A minibinder against the bacterial enzyme MutT

A phenylalanine on a β-strand of MutT stood at the centre of this binding site, offering both a backbone for pairing and a ring for packing. MutT is an 8-oxo-dGTP pyrophosphatase of the NUDIX family, and its designed partner was a 63-residue minibinder.

Target sequence: MGYPVSIKGVLVRAGRVLLLRNDRGEWELPGGRIEAGETPELCLAREIWEETGCAVTVGPILDSWLYLIEQVGREVFVVTYGCHPADDVAPTLSAEHREVGFFAADQVAGLVMPEGYRRSVAHWFADPRRL

Starting binder: MKVKSITIEFYDDVSEEAQERVVKGFKEVLENHKEIDEEFYKEVGKVIFNNENFSFSIKIEKE

The two are predicted to dock like this:
């Protein structure tokens, strides 16, 4: 028996991380499940584009952990990656999320969000490979 | 489908001029687009990412 896997990305533009608010009122990283034939990196680039319209280059793995989503009683293995914007084309917001936010590193600590995501954001802001 | 509300929260000490620019951008989207569709979200996205140099969030509620 295995766990479902979710691939999530920390995308920083102009010094701010892009986050999406879920139906539970929590801020989360964009990303999702790997589809047949995808690598984790291709999955992440596709999911970020679908959710936010942003084209990205996928960088290094930041963290991985088993996330227990207590509100729905599910366990998901999460892998987070650092991401870079891939072009300067004006991005578009998709219809999939009702709320999107852009936060500087020092604002993330005050957000309602799972600790693993918060930790991943901090890792990428501190990583010299982000620049 | 119709927009019920658009809520903008600013998380930085954003100048009045910058706040007015963001608000004006969304007002123009609403004036030019009566239905929530793909083109509506494209125009919303342009306003958001033309102002990515400060921290804010946007929430769109539909009727």
């Amino acid at each position: 028996m295995g766990y479902p896997v979710s691939i999530k990305g920390v995308l920083v533009r102009a010094g701010r991380v892009l986050l999406l608010r879920n139906d539970r009122g929590e801020w989360e990283l964009p990303g999702g499940r790997i589809e047949a034939g995808e690598t984790p990196e291709l999955c992440l680039a596709r999911e970020i584009w679908e959710e936010t319209g942003c084209a990205v280059t996928v960088g290094p793995i930041l963290d991985s952990w088993l996330y227990l989503i207590e509100q729905v009683g599910r366990e998901v293995f999460v892998v987070t990656y650092g991401c870079h914007p891939a072009d300067d084309v004006a991005p578009t917001l998709s219809a999939e999320h009702r709320e999107v936010g852009f936060f500087a590193a020092d604002q993330v600590a005050g957000l309602v969000m799972p600790e693993g995501y918060r930790r991943s954001v901090a890792h990428w802001f501190a990583d010299p490979r982000r620049l | 489908m119709k927009v019920k509300s658009i809520t903008i929260e600013f998380y930085d000490d954003v100048s009045e001029e910058a706040q007015e620019r963001v608000v004006k951008g969304f007002k123009e989207v609403l004036e030019n687009h009566k239905e929530i569709d793909e083109e509506f979200y494209k125009e919303v996205g342009k306003v958001i990412f033309n102002n990515e140099n400060f921290s804010f969030s946007i929430k769109i509620e539909k009727e």

All structures and changes in binding described here were computed, and none was measured.

That phenylalanine was F102. The binder's second strand ran alongside it, with F56, I58 and I60 making backbone hydrogen bonds to target F102, V100 and R98. Binder I48 and F49, on the second helix, packed against the ring, while two binder loops reached target R13, R16 and Q107. Each step altered the best design so far, called the parent. Changes always refer to binder residues.

Step 1. E52D performed about level with the parent in silico and was not kept. In a loop, E52 had formed a salt bridge with target R13 and packed against R13 and A14. The shorter aspartate only grazed target R16. The contacts did not explain why this loss cost so little.

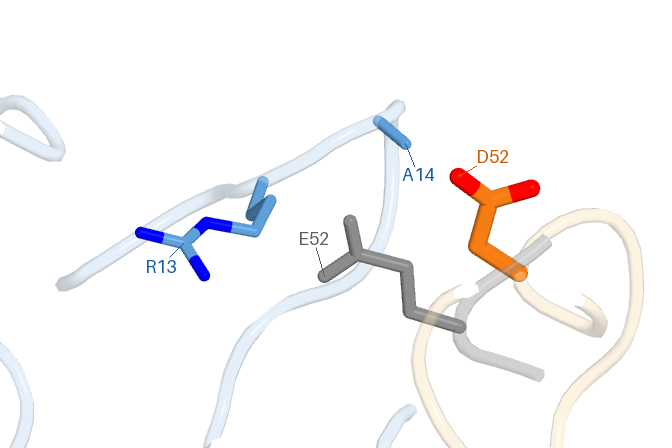
E52D beside target R13 and A14, with the old side chain in gray, the new one in orange and target residues in blue. The close-ups each come from a single predicted structure, whose polar contacts are dashed; a bond that most other predictions lack is treated as absent in the text.

Step 2. F54A underperformed the parent in silico. Loop residue F54 had bonded to target R16 through its backbone, which alanine could also supply, yet the variant had no reliable docked position. The ring may have supported the shape of the binder's own loop.

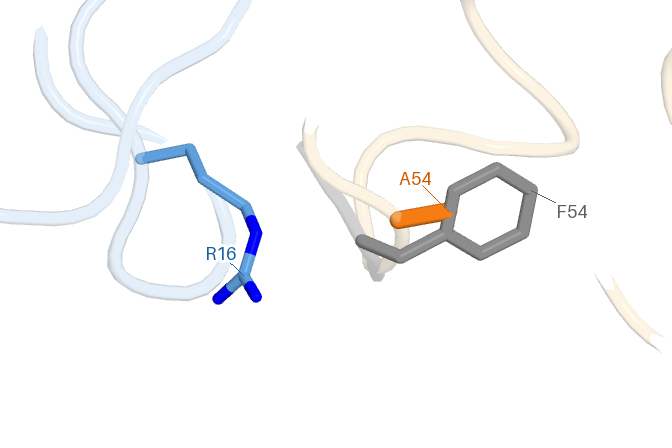
F54A with target R16.

Step 3. D12Q+F56T roughly matched the parent in silico and was set aside. Loop residue D12 had made a salt bridge to target R16 and a hydrogen bond to Q107, whereas neutral glutamine just brushed Q107. Threonine, well suited to strands, preserved the backbone bond to target F102 but not the packing. Binder N53 lost its bond to R16, and Y11 gained packing on target L111, perhaps offsetting the losses.

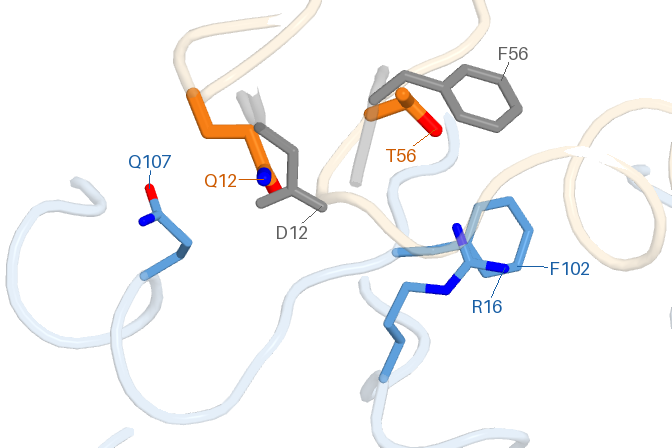
D12Q+F56T with target R16, F102 and Q107.

Step 4. N53V+S57N underperformed by a wide margin in silico. The N53 backbone had bonded to target R16, and S57, on the pairing strand, had rested against target W27. The variant could not be placed with confidence. Valine can strain a tight turn and asparagine favors strands poorly, so either might have been responsible.

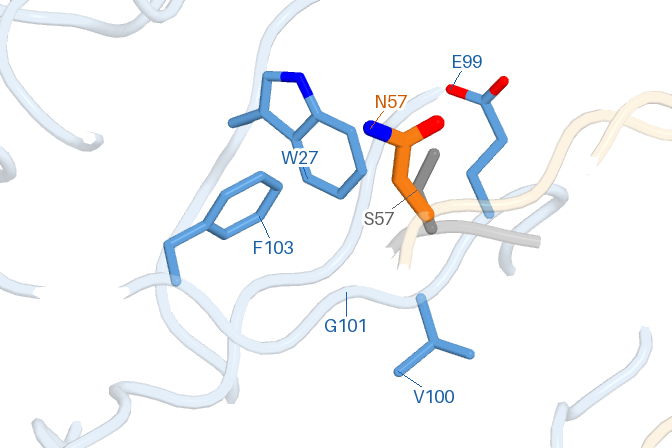
S57N with target W27, E99, V100, G101 and F103.

Step 5. I58V outperformed the parent in silico and replaced it. Both residues made the same backbone hydrogen bond to target V100, so the contacts offered no explanation. Valine, one carbon smaller and still β-branched, may have fitted more easily where the strands met.

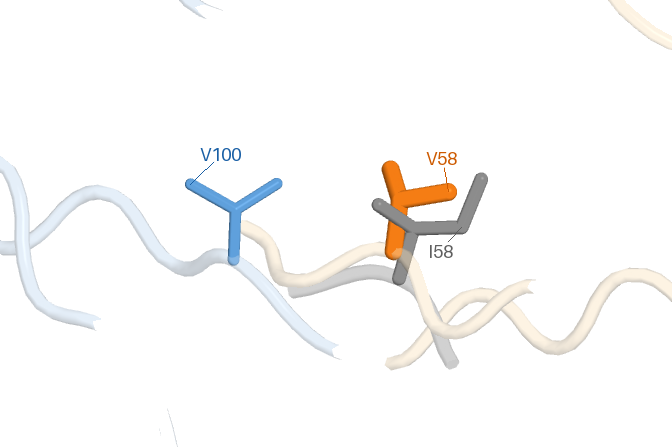
I58V with target V100.

Step 6. With S57P, the design heavily underperformed in silico. In the parent, the serine packed on target W27 and hydrogen-bonded to E99, while the variant had no dependable pose. Proline lacks both the hydroxyl and an amide hydrogen, and it probably distorted the strand between the pairing residues F56 and V58.

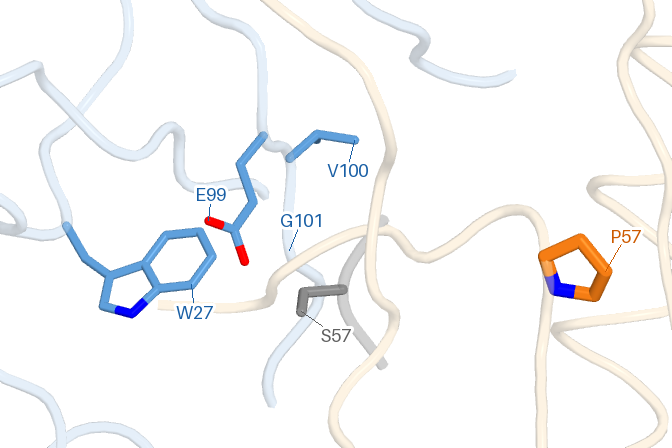
S57P laid onto the parent's pose, with target W27, E99, V100 and G101.

Step 7. Y11M+N53E outperformed the parent by a large margin in silico, and both changes were carried forward. Y11 had packed on target F103 and bonded to Q107 through its backbone; methionine packed on both. E53 retained the backbone bond to target R16. Binder D13 gained a hydrogen bond to Q107, although E52 stopped packing on target R13 and S55 lost its bond to the F102 backbone. Flexible methionine may have fitted better, or the new acid may have suited the nearby arginines, but neither change was tested alone.

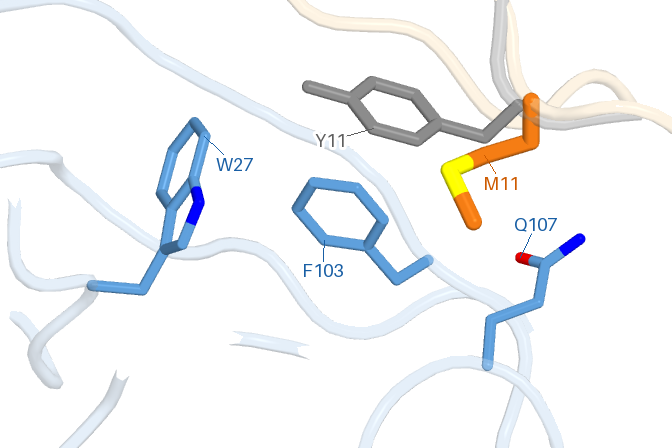
Y11M with target W27, F103 and Q107.

Step 8. E52D, applied to the new parent, markedly underperformed in silico. Aspartate maintained the salt bridge to target R13 but gave up packing on A14, and binder F49 picked up a contact with target C54. The same change had been neutral in step 1, so glutamate's extra reach apparently mattered only in the altered interface.

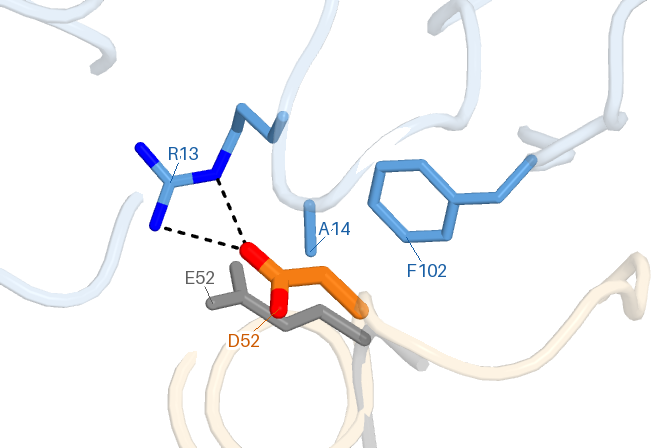
E52D with target R13, A14 and F102.

Step 9. G45A+F49Y outperformed in silico and became the parent. Both positions lay on the second helix. G45 had scarcely reached target P91 and L93, whereas alanine packed on T92. F49 had lain against target R13, A90 and P91, and tyrosine lay against D88 and A90. Alanine may have steadied the helix and filled a gap, and tyrosine's hydroxyl may have suited the polar surroundings of D88. Their shares could not be separated.

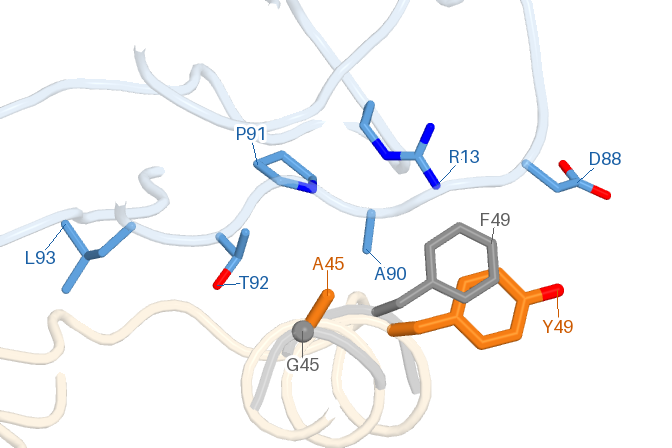
G45A+F49Y with target R13, D88, A90, P91, T92 and L93.

Step 10. Y41K+F56R fell far short, underperforming in silico. Y41, on the second helix, had packed on target L93 and S94 and made a backbone bond to T92. F56 had paired with and packed on target F102. No convincing complex emerged, plausibly because two packing rings had given way to positive charges near an arginine-rich site.

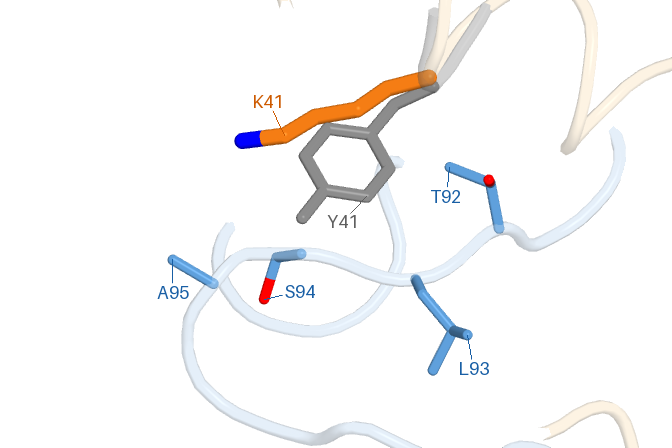
Y41K laid onto the parent's pose, with target T92, L93, S94 and A95.

Step 11. D13W+K59H strongly underperformed in silico. Binder D13 had hydrogen-bonded to target Q107, but the bulky tryptophan merely skimmed D106. Strand residue K59 had packed on target R98 and E99; histidine packed on W27, E99 and F103 and bonded to E99. These contacts belonged to a different binding pose, so they did not simply add to the parent's interface.

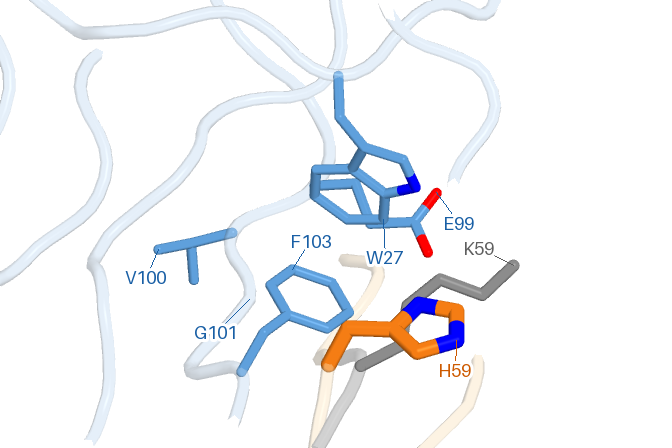
K59H with target W27, E99, V100, G101 and F103, the old binder laid onto the new pose.

Step 12. For V58M+K62V, the result in silico was severe underperformance. Methionine kept the backbone bond to target V100 and added packing there, while the strand's end lost K62's faint touch on target A95. Two other bonds disappeared, from binder Y41 to target T92 and from binder I60 to target R98. The longer methionine may have wedged the partners apart, consistent with step 5, although K62V could have contributed.

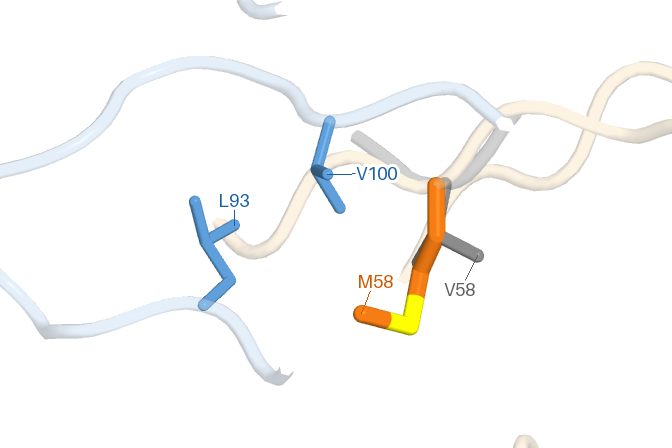
V58M with target L93 and V100.

Step 13. M11R alone was enough to underperform the parent greatly in silico. Arginine packed on target F103 and Q107 just as methionine had, so the contacts did not account for the drop. A likely cost was holding a charge against a partly nonpolar patch that had accepted both tyrosine and methionine.

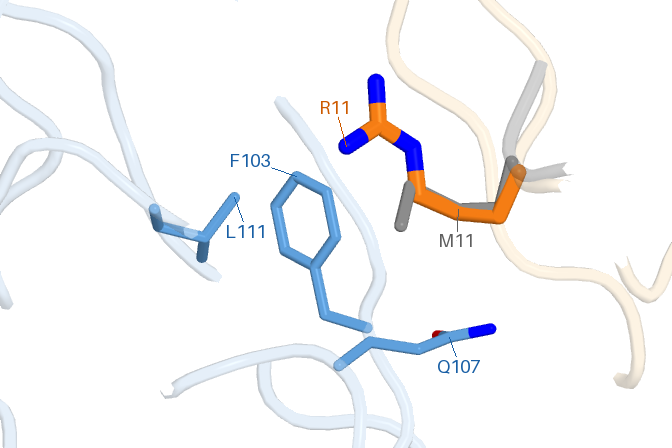
M11R with target F103, Q107 and L111.

Step 14. S55K+F56Y also underperformed badly in silico. S55, just before the pairing strand, had hydrogen-bonded to target R16 and Q107; lysine only brushed them and D106. Tyrosine left target F102 to bond with and pack on R16. As the binder shifted, its M11 lost target F103, D13 lost Q107 and Y41 moved from T92 to A90 and P91. A new backbone bond from binder E9 to Q107 did not compensate. A long cation beside R16 was one plausible cause.

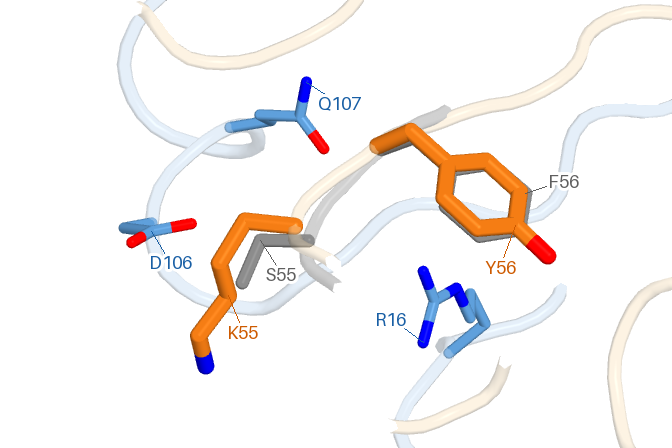
S55K+F56Y with target R16, D106 and Q107, the old binder laid onto the new pose.

Step 15. In silico, E53I+F56L underperformed by a long way. The parent had backbone bonds from E53 to target R16 and from F56 to target F102, but the variant's placement was uncertain. Threonine had been tolerated at 56 in an earlier parent, so suspicion fell tentatively on isoleucine, which is β-branched like the valine tried at 53 in step 4.

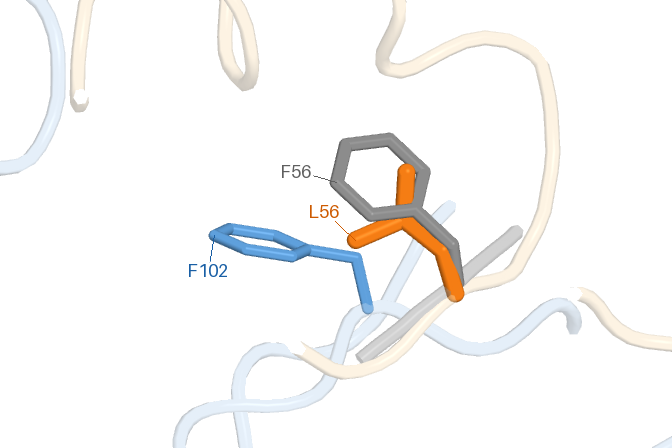
F56L with target F102.

Step 16. K62E neither outperformed nor underperformed appreciably in silico, and the parent stood. Lysine had made only glancing contact with target A95, while glutamate formed a salt bridge with R98. The bridge may have added little because it was exposed to water and binder E61 already engaged that arginine.

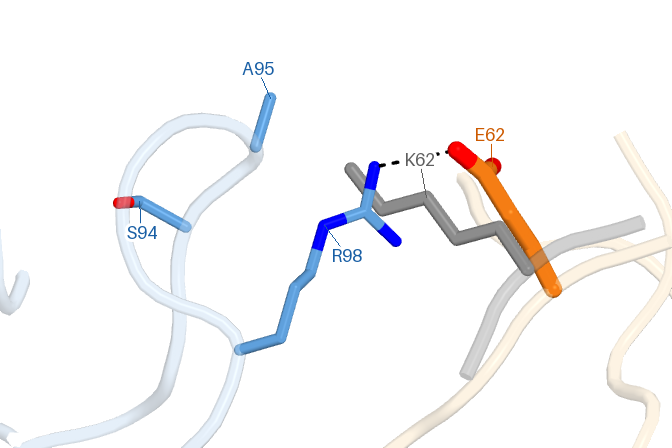
K62E with target S94, A95 and R98.

Step 17. S55Q+E61W underperformed the parent substantially in silico, and the binder adopted another pose. Glutamine replaced serine's hydrogen bonds to target R16 and Q107 with marginal contacts at R16, A104 and D106. On the strand, tryptophan packed on target R98 and E99 but sacrificed the salt bridge to R98. As in step 14, a longer residue at 55 may have been hard to accommodate, though neither step isolated it.

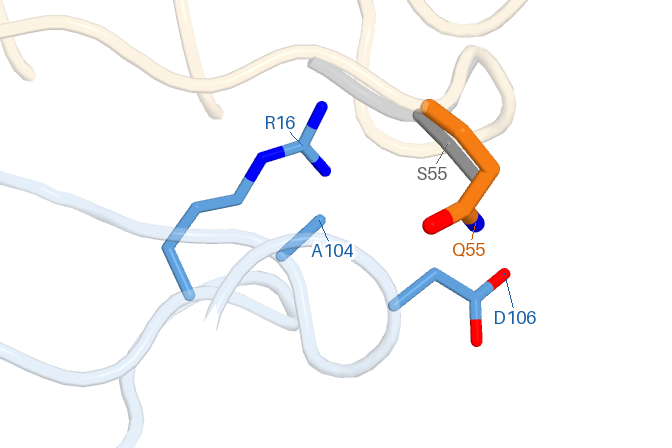
S55Q with target R16, A104 and D106, the old binder laid onto the new pose.

The best design came from step 9 and carried Y11M+G45A+F49Y+N53E+I58V. It far outperformed the starting binder in silico, with a confidently predicted interface.

Final binder: MKVKSITIEFMDDVSEEAQERVVKGFKEVLENHKEIDEEFYKEVAKVIYNNEEFSFSVKIEKE

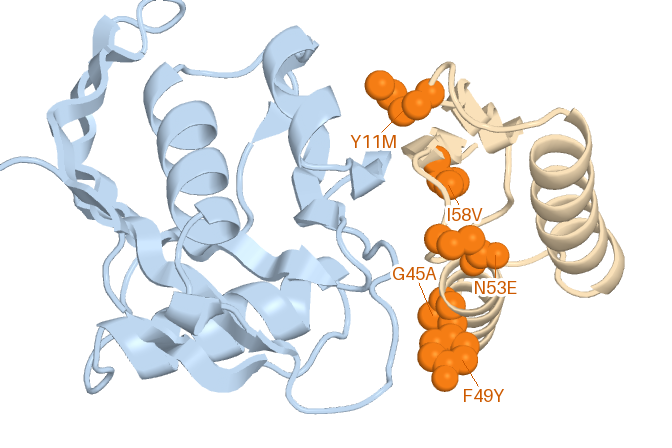
The final complex, with the target in pale blue, the binder in pale orange and side chains that differ from the start as orange spheres.

Taken together, the predictions favored a binder strand pairing through positions 56, 58 and 60 with target F102, V100 and R98. Compact valine was preferred at 58, with serine at 57 against target W27 and E99 and glutamate at 61 opposite R98. Phenylalanine at 56 packed on F102, though the ring was not shown to be essential. On the helix, the favored arrangement placed binder I48 on F102 and laid Y41, A45 and Y49 along the target loop from D88 to S94.

In the binder's loops, the predictions favored uncharged methionine at 11 against target F103, aspartate at 13 for Q107, and a small serine at 55 bonding to R16 and Q107. They also favored glutamates at 52, reaching target R13 and A14, and at 53, beside R16.

The clearest things to avoid were proline at 57, arginine at 11, alanine at 54 and, in the later interface, aspartate at 52. Paired changes cast less certain doubt on longer side chains at 55 and 58, β-branched ones at 53, and positive charges at 41 and 56. Added contacts brought no predicted benefit when they came at the expense of the strand pairing or the pose.